Client: The target is the bacterial large ribosomal subunit protein uL29: MKAKELIELTTAEIEQKLAQYKEELFNLRFQSATGQLENPARLRQVRKDIARCKTVLRERELGIERRKQG

My starting antibody Fv, numbered sequentially along each chain, is: VH: QVQLQESGPGLVKPSETLSLTCTVSGYSISSDSNWGWIRQPPGKGLEWIGSIQNTRLTNYNPSLKTRVTISVDTSKNQFSLKLSSVTAADTAVYYCARLLGSYSYVRPGDDDDIDIWGQGTMVTVSS VL: QSALTQPPSASGSPGQSVTISCTGTSSDDVDPDTISWYQQHPGKAPKLMIYEVSNRPSGVPDRFSGSKSGNTASLTVSGLQAEDEADYYCSSETLFGKWVFGGGTKLTVL

The predicted pose of the binder on its target:
Amino acid sequence: MKAKELIELTTAEIEQKLAQYKEELFNLRFQSATGQLENPARLRQVRKDIARCKTVLRERELGIERRKQG
Amino acid sequence: QVQLQESGPGLVKPSETLSLTCTVSGYSISSDSNWGWIRQPPGKGLEWIGSIQNTRLTNYNPSLKTRVTISVDTSKNQFSLKLSSVTAADTAVYYCARLLGSYSYVRPGDDDDIDIWGQGTMVTVSS
Amino acid sequence: QSALTQPPSASGSPGQSVTISCTGTSSDDVDPDTISWYQQHPGKAPKLMIYEVSNRPSGVPDRFSGSKSGNTASLTVSGLQAEDEADYYCSSETLFGKWVFGGGTKLTVL
């Protein structure tokens, strides 16, 4: 999910997506550890999505400009 | 408050298995966390040995992988390290820790998200 | 395969600022966004000073700060005090759930 799509979500929606991405990453890591991983590139993409979510959440925690300042 | 305490023999003979246990209090080991073992030879740096996430996913330092087993006993709220075929090079202070993972989820209101380390235990490999 | 590279030593006088670098290679799974910094005094367990590049746990003085540029993370200690003399380690969680520690930097306060 792109950063501009995330800034339109509520904090609660972003936290929900973050939890979903972290669960996906755990499952992909488990698949890698058991030799069942078919798409290693998805691991890198999920890492990027987690980082985007964390960045937006931190900006809101610190009071930095959000979607309403566009 | 969350506390971690290492226990086990401080002296191990060469070629035998080093066995340590970390007892966790104030926090359930079954929660989404990374439970790790780190060692430090005298006068040297920190070396991650391995960890277990969510009691299921183990990862090991590749340089130690063939000799290391990390396991969990949820009924005792403990996780353990076994390092086989030890030599003098395995002499170190051994720490257990709850490692802050950038990709693990800790539910709001359960615990702080920061590291918790044990005080460390010295293990000497000597005849 | 790749490690985090730190200078083996750093020094500064009381009141000065010192920056310690931590560099991973771009061919590794090391993620500079996951860099943590630990302070270790002799005979003690490491203490987390900075996590996820720039976040400071409660109780860590604000004269400790972290940043990154590309694959290099930096710990800056401003207003150096005698108790800042310690070993400092960076660490990272890799893509596959492994941890890596830098070799450590001995900080001397002159």

Where does it sit?

Consultant: On a helical surface where the target's greasy L25, F26, F30, L43 and I50 lie among the positively charged R29, R44, R47, K54 and R58. All structures and binding outcomes here are computed, not measured. Each mutant is made from the baseline, the best design so far, and compared with it.

Client: Light-chain D31 in CDR-L1 forms a salt bridge with the target's R47, and light-chain G97 in CDR-L3 grazes its R29. Is binding impaired by D31K with G97W?

Consultant: Yes, predicted binding is severely impaired, and no reliable pose emerges. Lysine may repel R47, and tryptophan may crowd the loop, but their effects can't be separated.

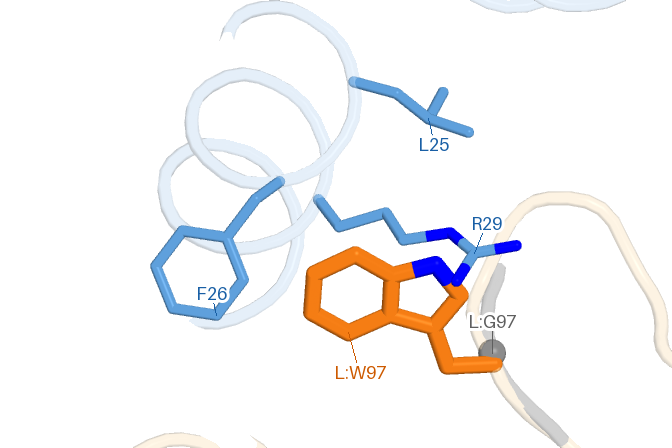
Light-chain G97W overlaid on the baseline pose near target L25, F26 and R29, with the old side chain gray, the new one orange and target residues blue. Each close-up shows one of several predicted models, with close polar atoms joined by dashes; only those that persist from model to model count as bonds in the text.

Client: Light-chain F96 rests against the target's S32 and L43. Is F96W likely to hurt the interaction?

Consultant: No, it's predicted to stay about the same. Tryptophan touches the same two residues, so its larger ring seems to add nothing. The baseline keeps F96.

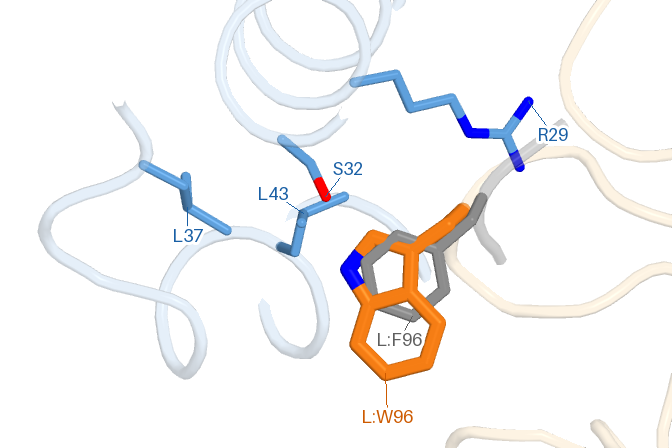
Light-chain F96W with target R29, S32, L37 and L43.

Client: Heavy-chain Y105 in CDR-H3 brushes the target's A19 and K22. Light-chain L95 lies against L43, R44 and R47, and its backbone hydrogen-bonds to R29. Does Y105I with L95E strengthen binding?

Consultant: No, predicted binding gets weaker, and the placement is uncertain. Glutamate may suit that greasy contact poorly despite the nearby arginines, though losing the tyrosine could also be responsible.

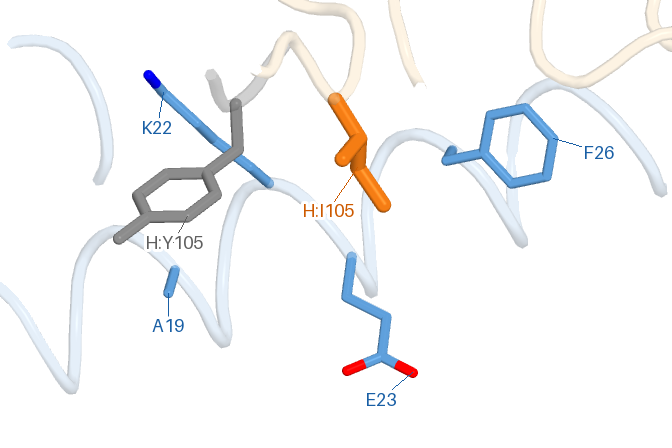
Heavy-chain Y105I overlaid on the baseline pose near target A19, K22, E23 and F26.

Client: Light-chain S54 in CDR-L2 just reaches the target's R58, while light-chain E93 forms a salt bridge with R29. My claim is that S54N with E93K binds better. Do you agree?

Consultant: I disagree; it's predicted to bind far worse, with no dependable pose. Turning an attraction to R29 into a repulsion is the likelier cause, but neither replacement is tested alone.

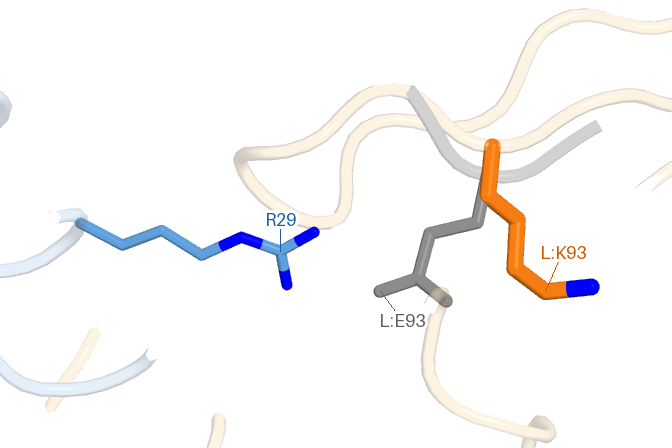
Light-chain E93K overlaid on the baseline pose beside target R29.

Client: Heavy-chain N54 in CDR-H2 sits against the target's F26. Is N54S an upgrade or a downgrade?

Consultant: A predicted downgrade, and the pose is unresolved. Serine is still polar but shorter, so it may cover less of the ring.

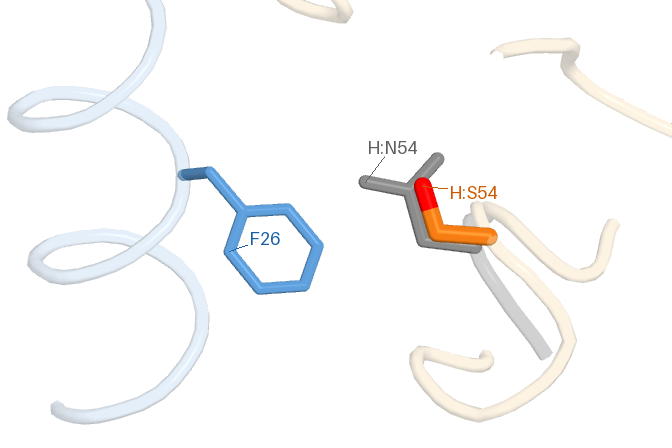
Heavy-chain N54S overlaid on the baseline pose beside target F26.

Client: At that same contact with F26, would I regret ordering heavy-chain N54A?

Consultant: Probably; computed binding gets worse, again without a trustworthy pose. Both small replacements lose ground, polar or not, which suggests that asparagine's reach or its amide matters.

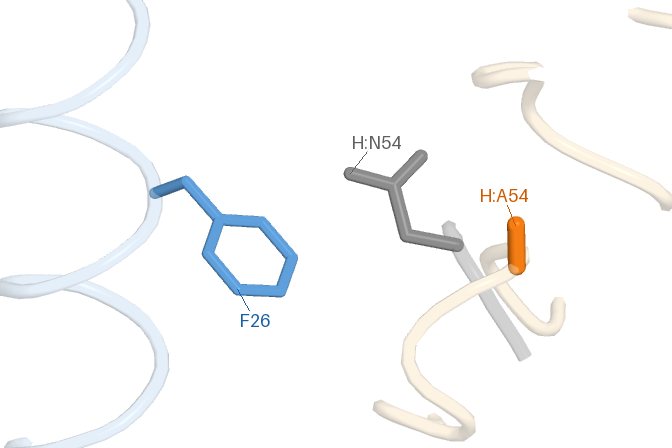
Heavy-chain N54A overlaid on the baseline pose beside target F26.

Client: Back to light-chain G97, at the fringe of the target's R29. Is binding impaired by G97H alone?

Consultant: Yes, the prediction is weaker binding and an uncertain pose. There may be no room for a ring, or the loop may need a backbone bend that glycine makes easily.

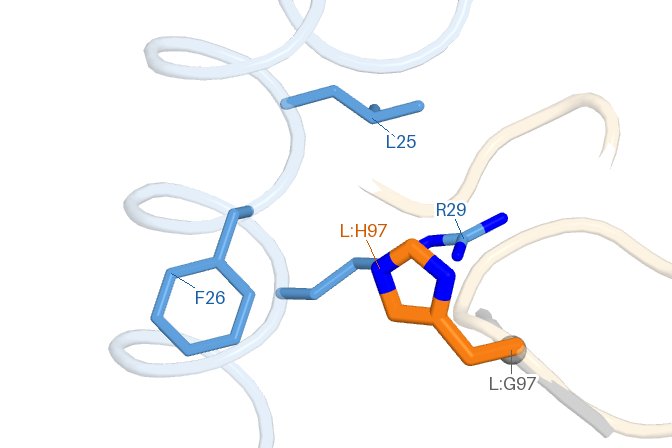
Light-chain G97H overlaid on the baseline pose near target L25, F26 and R29.

Client: Is light-chain G97S, at that same spot beside R29, likely to hurt?

Consultant: Yes, it's expected to hurt, and no clear pose forms. Since even serine costs something, I infer a need for glycine's flexibility or its lack of a side chain.

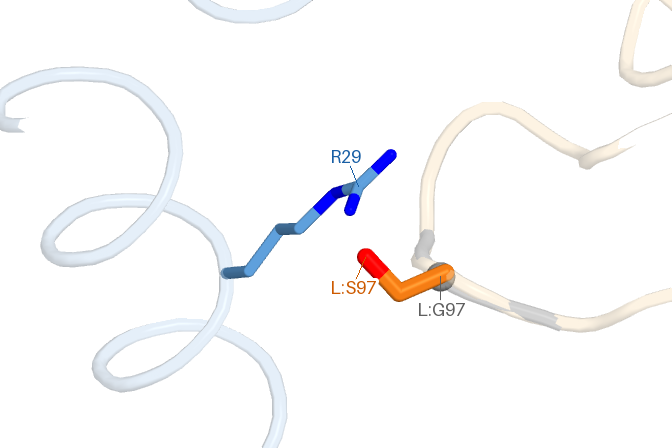
Light-chain G97S overlaid on the baseline pose beside target R29.

Client: Light-chain T94 hydrogen-bonds to the target's R29 through its backbone. Does T94Y strengthen binding?

Consultant: No, modelled binding weakens, and the arrangement is doubtful. Tyrosine has the same backbone atoms, but its bulk may shift the loop that presents them.

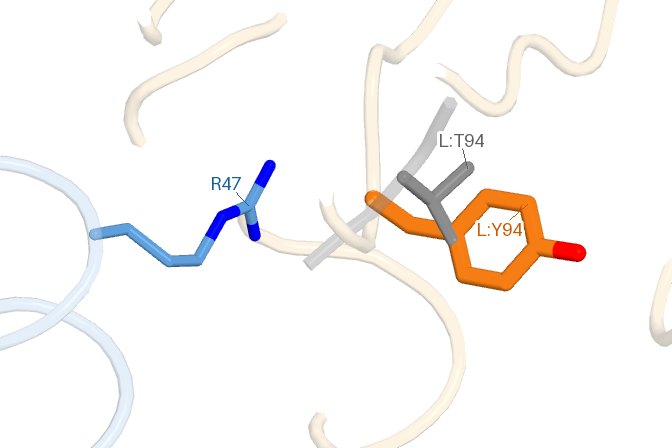
Light-chain T94Y with target R47.

Client: Heavy-chain Y105 makes only glancing contact with the target's A19 and K22. Suppose I claim Y105F is the better binder?

Consultant: I'd disagree; it's predicted to bind worse, with no settled pose. Only the hydroxyl is removed, so that group seems useful, although those faint contacts don't explain why.

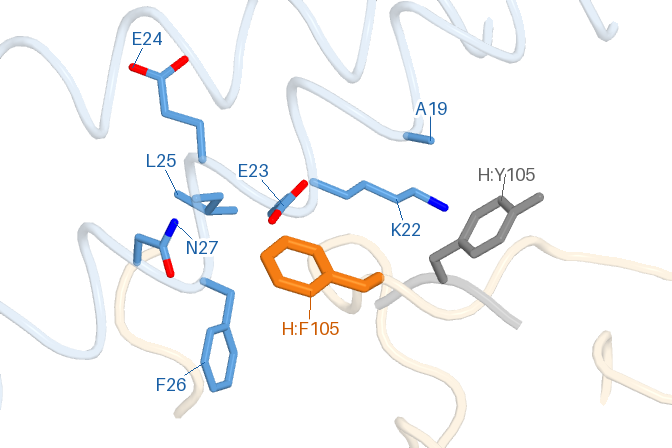
Heavy-chain Y105F overlaid on the baseline pose near target A19 and K22 through N27.

Client: Light-chain N55 in CDR-L2 hydrogen-bonds to the target's R58. Is N55Y an upgrade or a downgrade?

Consultant: A predicted upgrade, so it joins the baseline. Tyrosine lies against R58 in place of the hydrogen bond, and an aromatic face is a plausible partner for arginine's flat, charged tip. Other gains may contribute: heavy-chain D32 forms a salt bridge with the target's K22, and heavy-chain Y105 now meets L18 and R58.

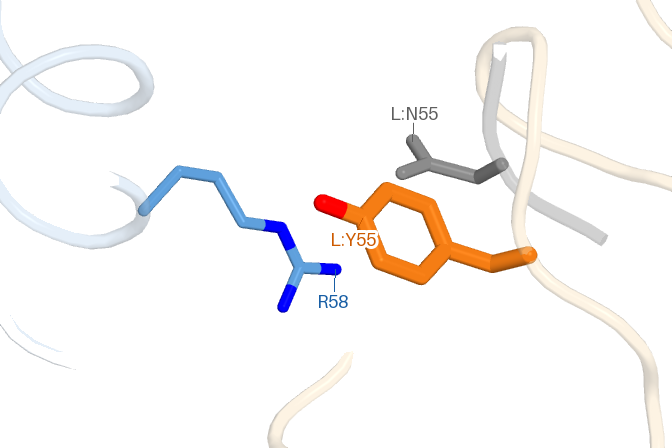
Light-chain N55Y with target R58.

Client: On this baseline, light-chain G97 still skims the target's R29. Would I regret ordering G97Q?

Consultant: Probably; predicted binding is much worse, and no credible pose remains. A flexible polar side chain joins the ring and the small serine in losing ground, which points to glycine itself being needed.

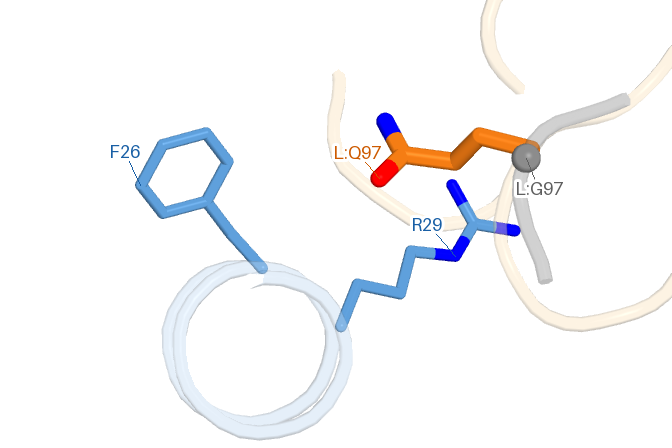
Light-chain G97Q overlaid on the baseline pose near target F26 and R29.

Client: Light-chain L95 nestles against the target's L43, R44 and R47, with its backbone bonded to R29. Is binding impaired by L95F?

Consultant: Yes, heavily impaired in the prediction, with an unreliable pose. Being greasy is apparently not enough. The rigid ring may fit badly where leucine fits well, disturbing the backbone bond too.

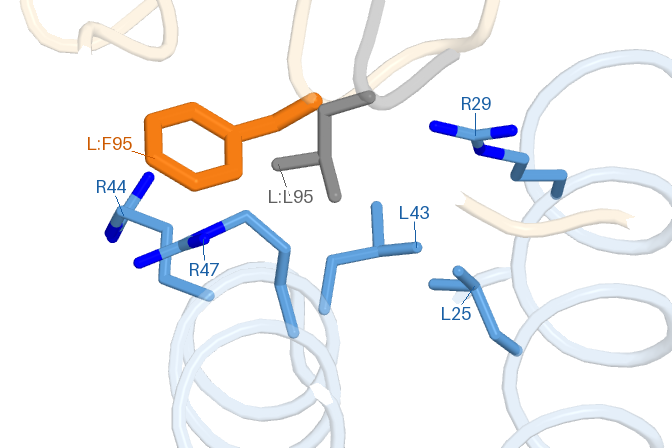
Light-chain L95F with target L25, R29, L43, R44 and R47.

Client: Heavy-chain S104 in CDR-H3 makes a backbone hydrogen bond to the target's K54. Is S104E likely to hurt?

Consultant: No, it's predicted to help, and the baseline now carries it alongside light-chain N55Y. The backbone bond is unchanged, so that contact doesn't explain the gain. A negative charge near the target's K22 may be the reason.

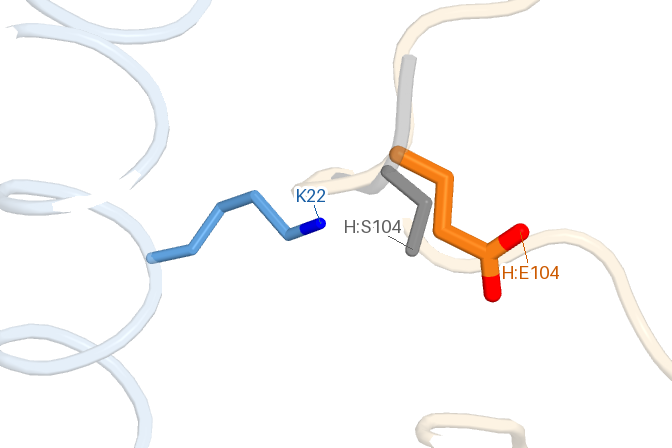
Heavy-chain S104E with target K22.

Client: Heavy-chain S102 also bonds to the target's K54 through its backbone, and light-chain F96 touches S32 and L43. Does S102W with F96L strengthen binding?

Consultant: Yes, predicted binding strengthens, and both enter the baseline. Tryptophan keeps the backbone bond and spreads over L25, R47 and I50, while leucine retains only L43. Heavy-chain Y105 leaves L18 to lie against the target's E61 and hydrogen-bond to it, and light-chain Y55 gains a hydrogen bond to R58. Covering more greasy surface could explain the gain, but neither replacement can be credited separately.

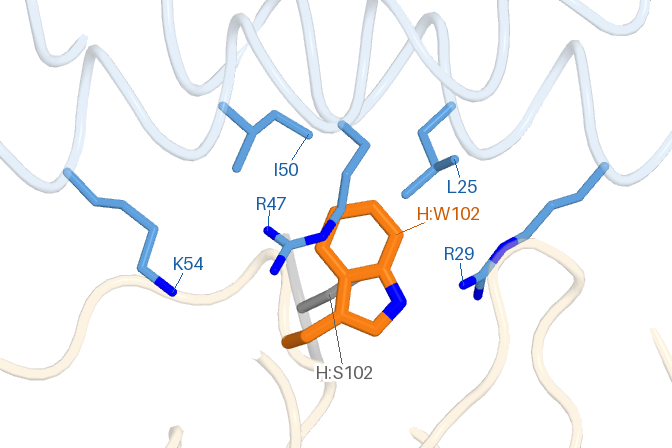
Heavy-chain S102W with target L25, R29, R47, I50 and K54.

Client: Light-chain E93 pairs with the target's R29, and light-chain L96 leans on L43. I claim E93Y with L96V binds better. Agree or disagree?

Consultant: Disagree; it's computed to bind far worse, without a convincing pose. Tyrosine can't make the salt bridge, and the shorter valine may miss L43. Both mutants that remove E93 fare very poorly, but each carries a second replacement.

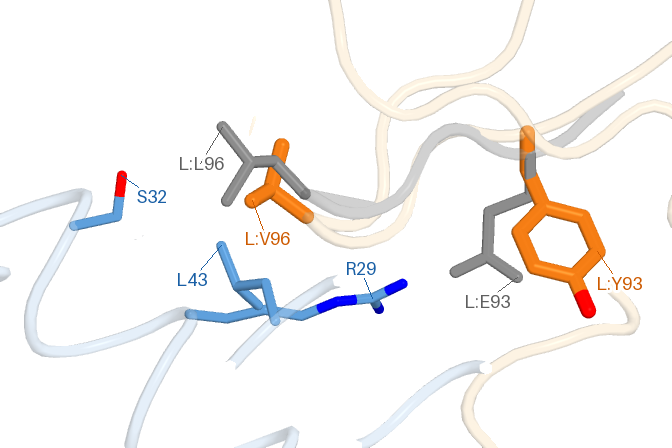
Light-chain E93Y and L96V overlaid on the baseline pose near target R29, S32 and L43.

Client: Heavy-chain P108 in CDR-H3 rests against the target's E61. Is P108D an upgrade or a downgrade?

Consultant: A large predicted downgrade. The pose shifts, and aspartate finds no lasting contact with the target. Heavy-chain E104 loses its bond to K54 and the salt bridge it has with K22 in the baseline, and heavy-chain Y105 comes off K54. Aspartate may repel E61, and removing proline may loosen the loop.

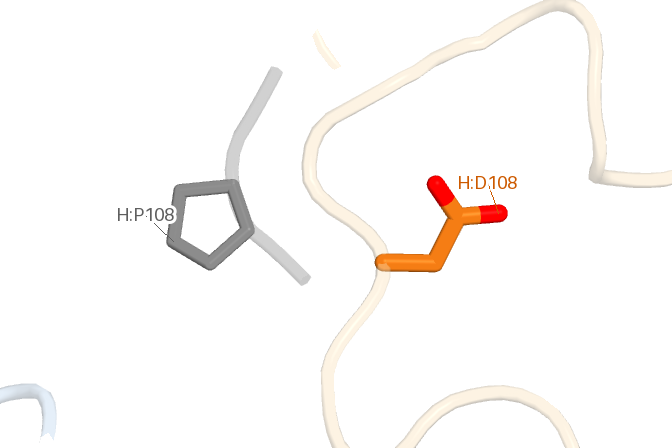
Heavy-chain P108D, with the baseline binder overlaid on the mutant's pose and no target residue close enough to draw.

Client: Which design comes out best overall?

Consultant: The one carrying light-chain N55Y and F96L with heavy-chain S102W and S104E. It's predicted to bind far better than the start, with a confidently modelled interface. Its sequence is: VH: QVQLQESGPGLVKPSETLSLTCTVSGYSISSDSNWGWIRQPPGKGLEWIGSIQNTRLTNYNPSLKTRVTISVDTSKNQFSLKLSSVTAADTAVYYCARLLGWYEYVRPGDDDDIDIWGQGTMVTVSS VL: QSALTQPPSASGSPGQSVTISCTGTSSDDVDPDTISWYQQHPGKAPKLMIYEVSYRPSGVPDRFSGSKSGNTASLTVSGLQAEDEADYYCSSETLLGKWVFGGGTKLTVL

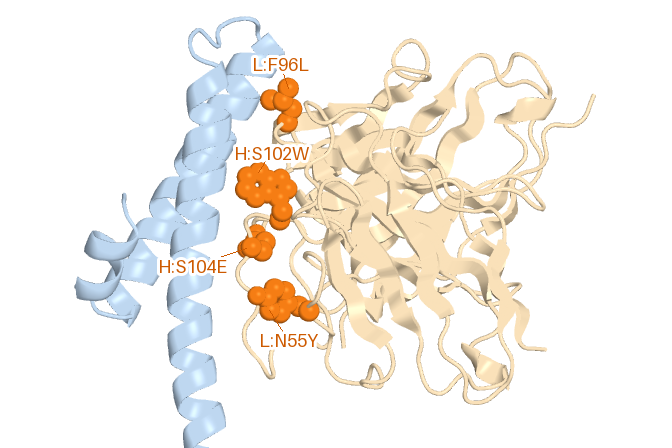
The whole final complex, with the target pale blue, the binder pale orange and side chains that differ from the start as orange spheres.

Client: So what does this target want from a binder?

Consultant: The predictions favor acidic side chains facing its positive charges. Light-chain D31 meets R47, light-chain E52 meets K54 and R58, light-chain E93 meets R29, and heavy-chain E104 meets K22. At the target's acidic E15 and E61 the charges reverse, and heavy-chain R107 is the partner.

They also favor aromatic coverage of the helices. Heavy-chain W102 and Y103 share L25 and I50, heavy-chain Y105 spans K54, L57, R58 and E61, and light-chain Y55 lies on R58. The target's F26 is enclosed by heavy-chain Q53, N54, R56 and L57.

In CDR-L3, fit appears to matter more than bulk. The predictions favor light-chain T94 and L95, whose backbones hold R29, a greasy residue at 96 against L43, and glycine at 97. They argue against adding rings at light-chain 94 or 95, shrinking heavy-chain N54, removing the hydroxyl of heavy-chain Y105, or swapping heavy-chain P108 for an acid beside E61. On the less direct evidence of paired replacements, also avoid giving up the light-chain acids that face the target's arginines.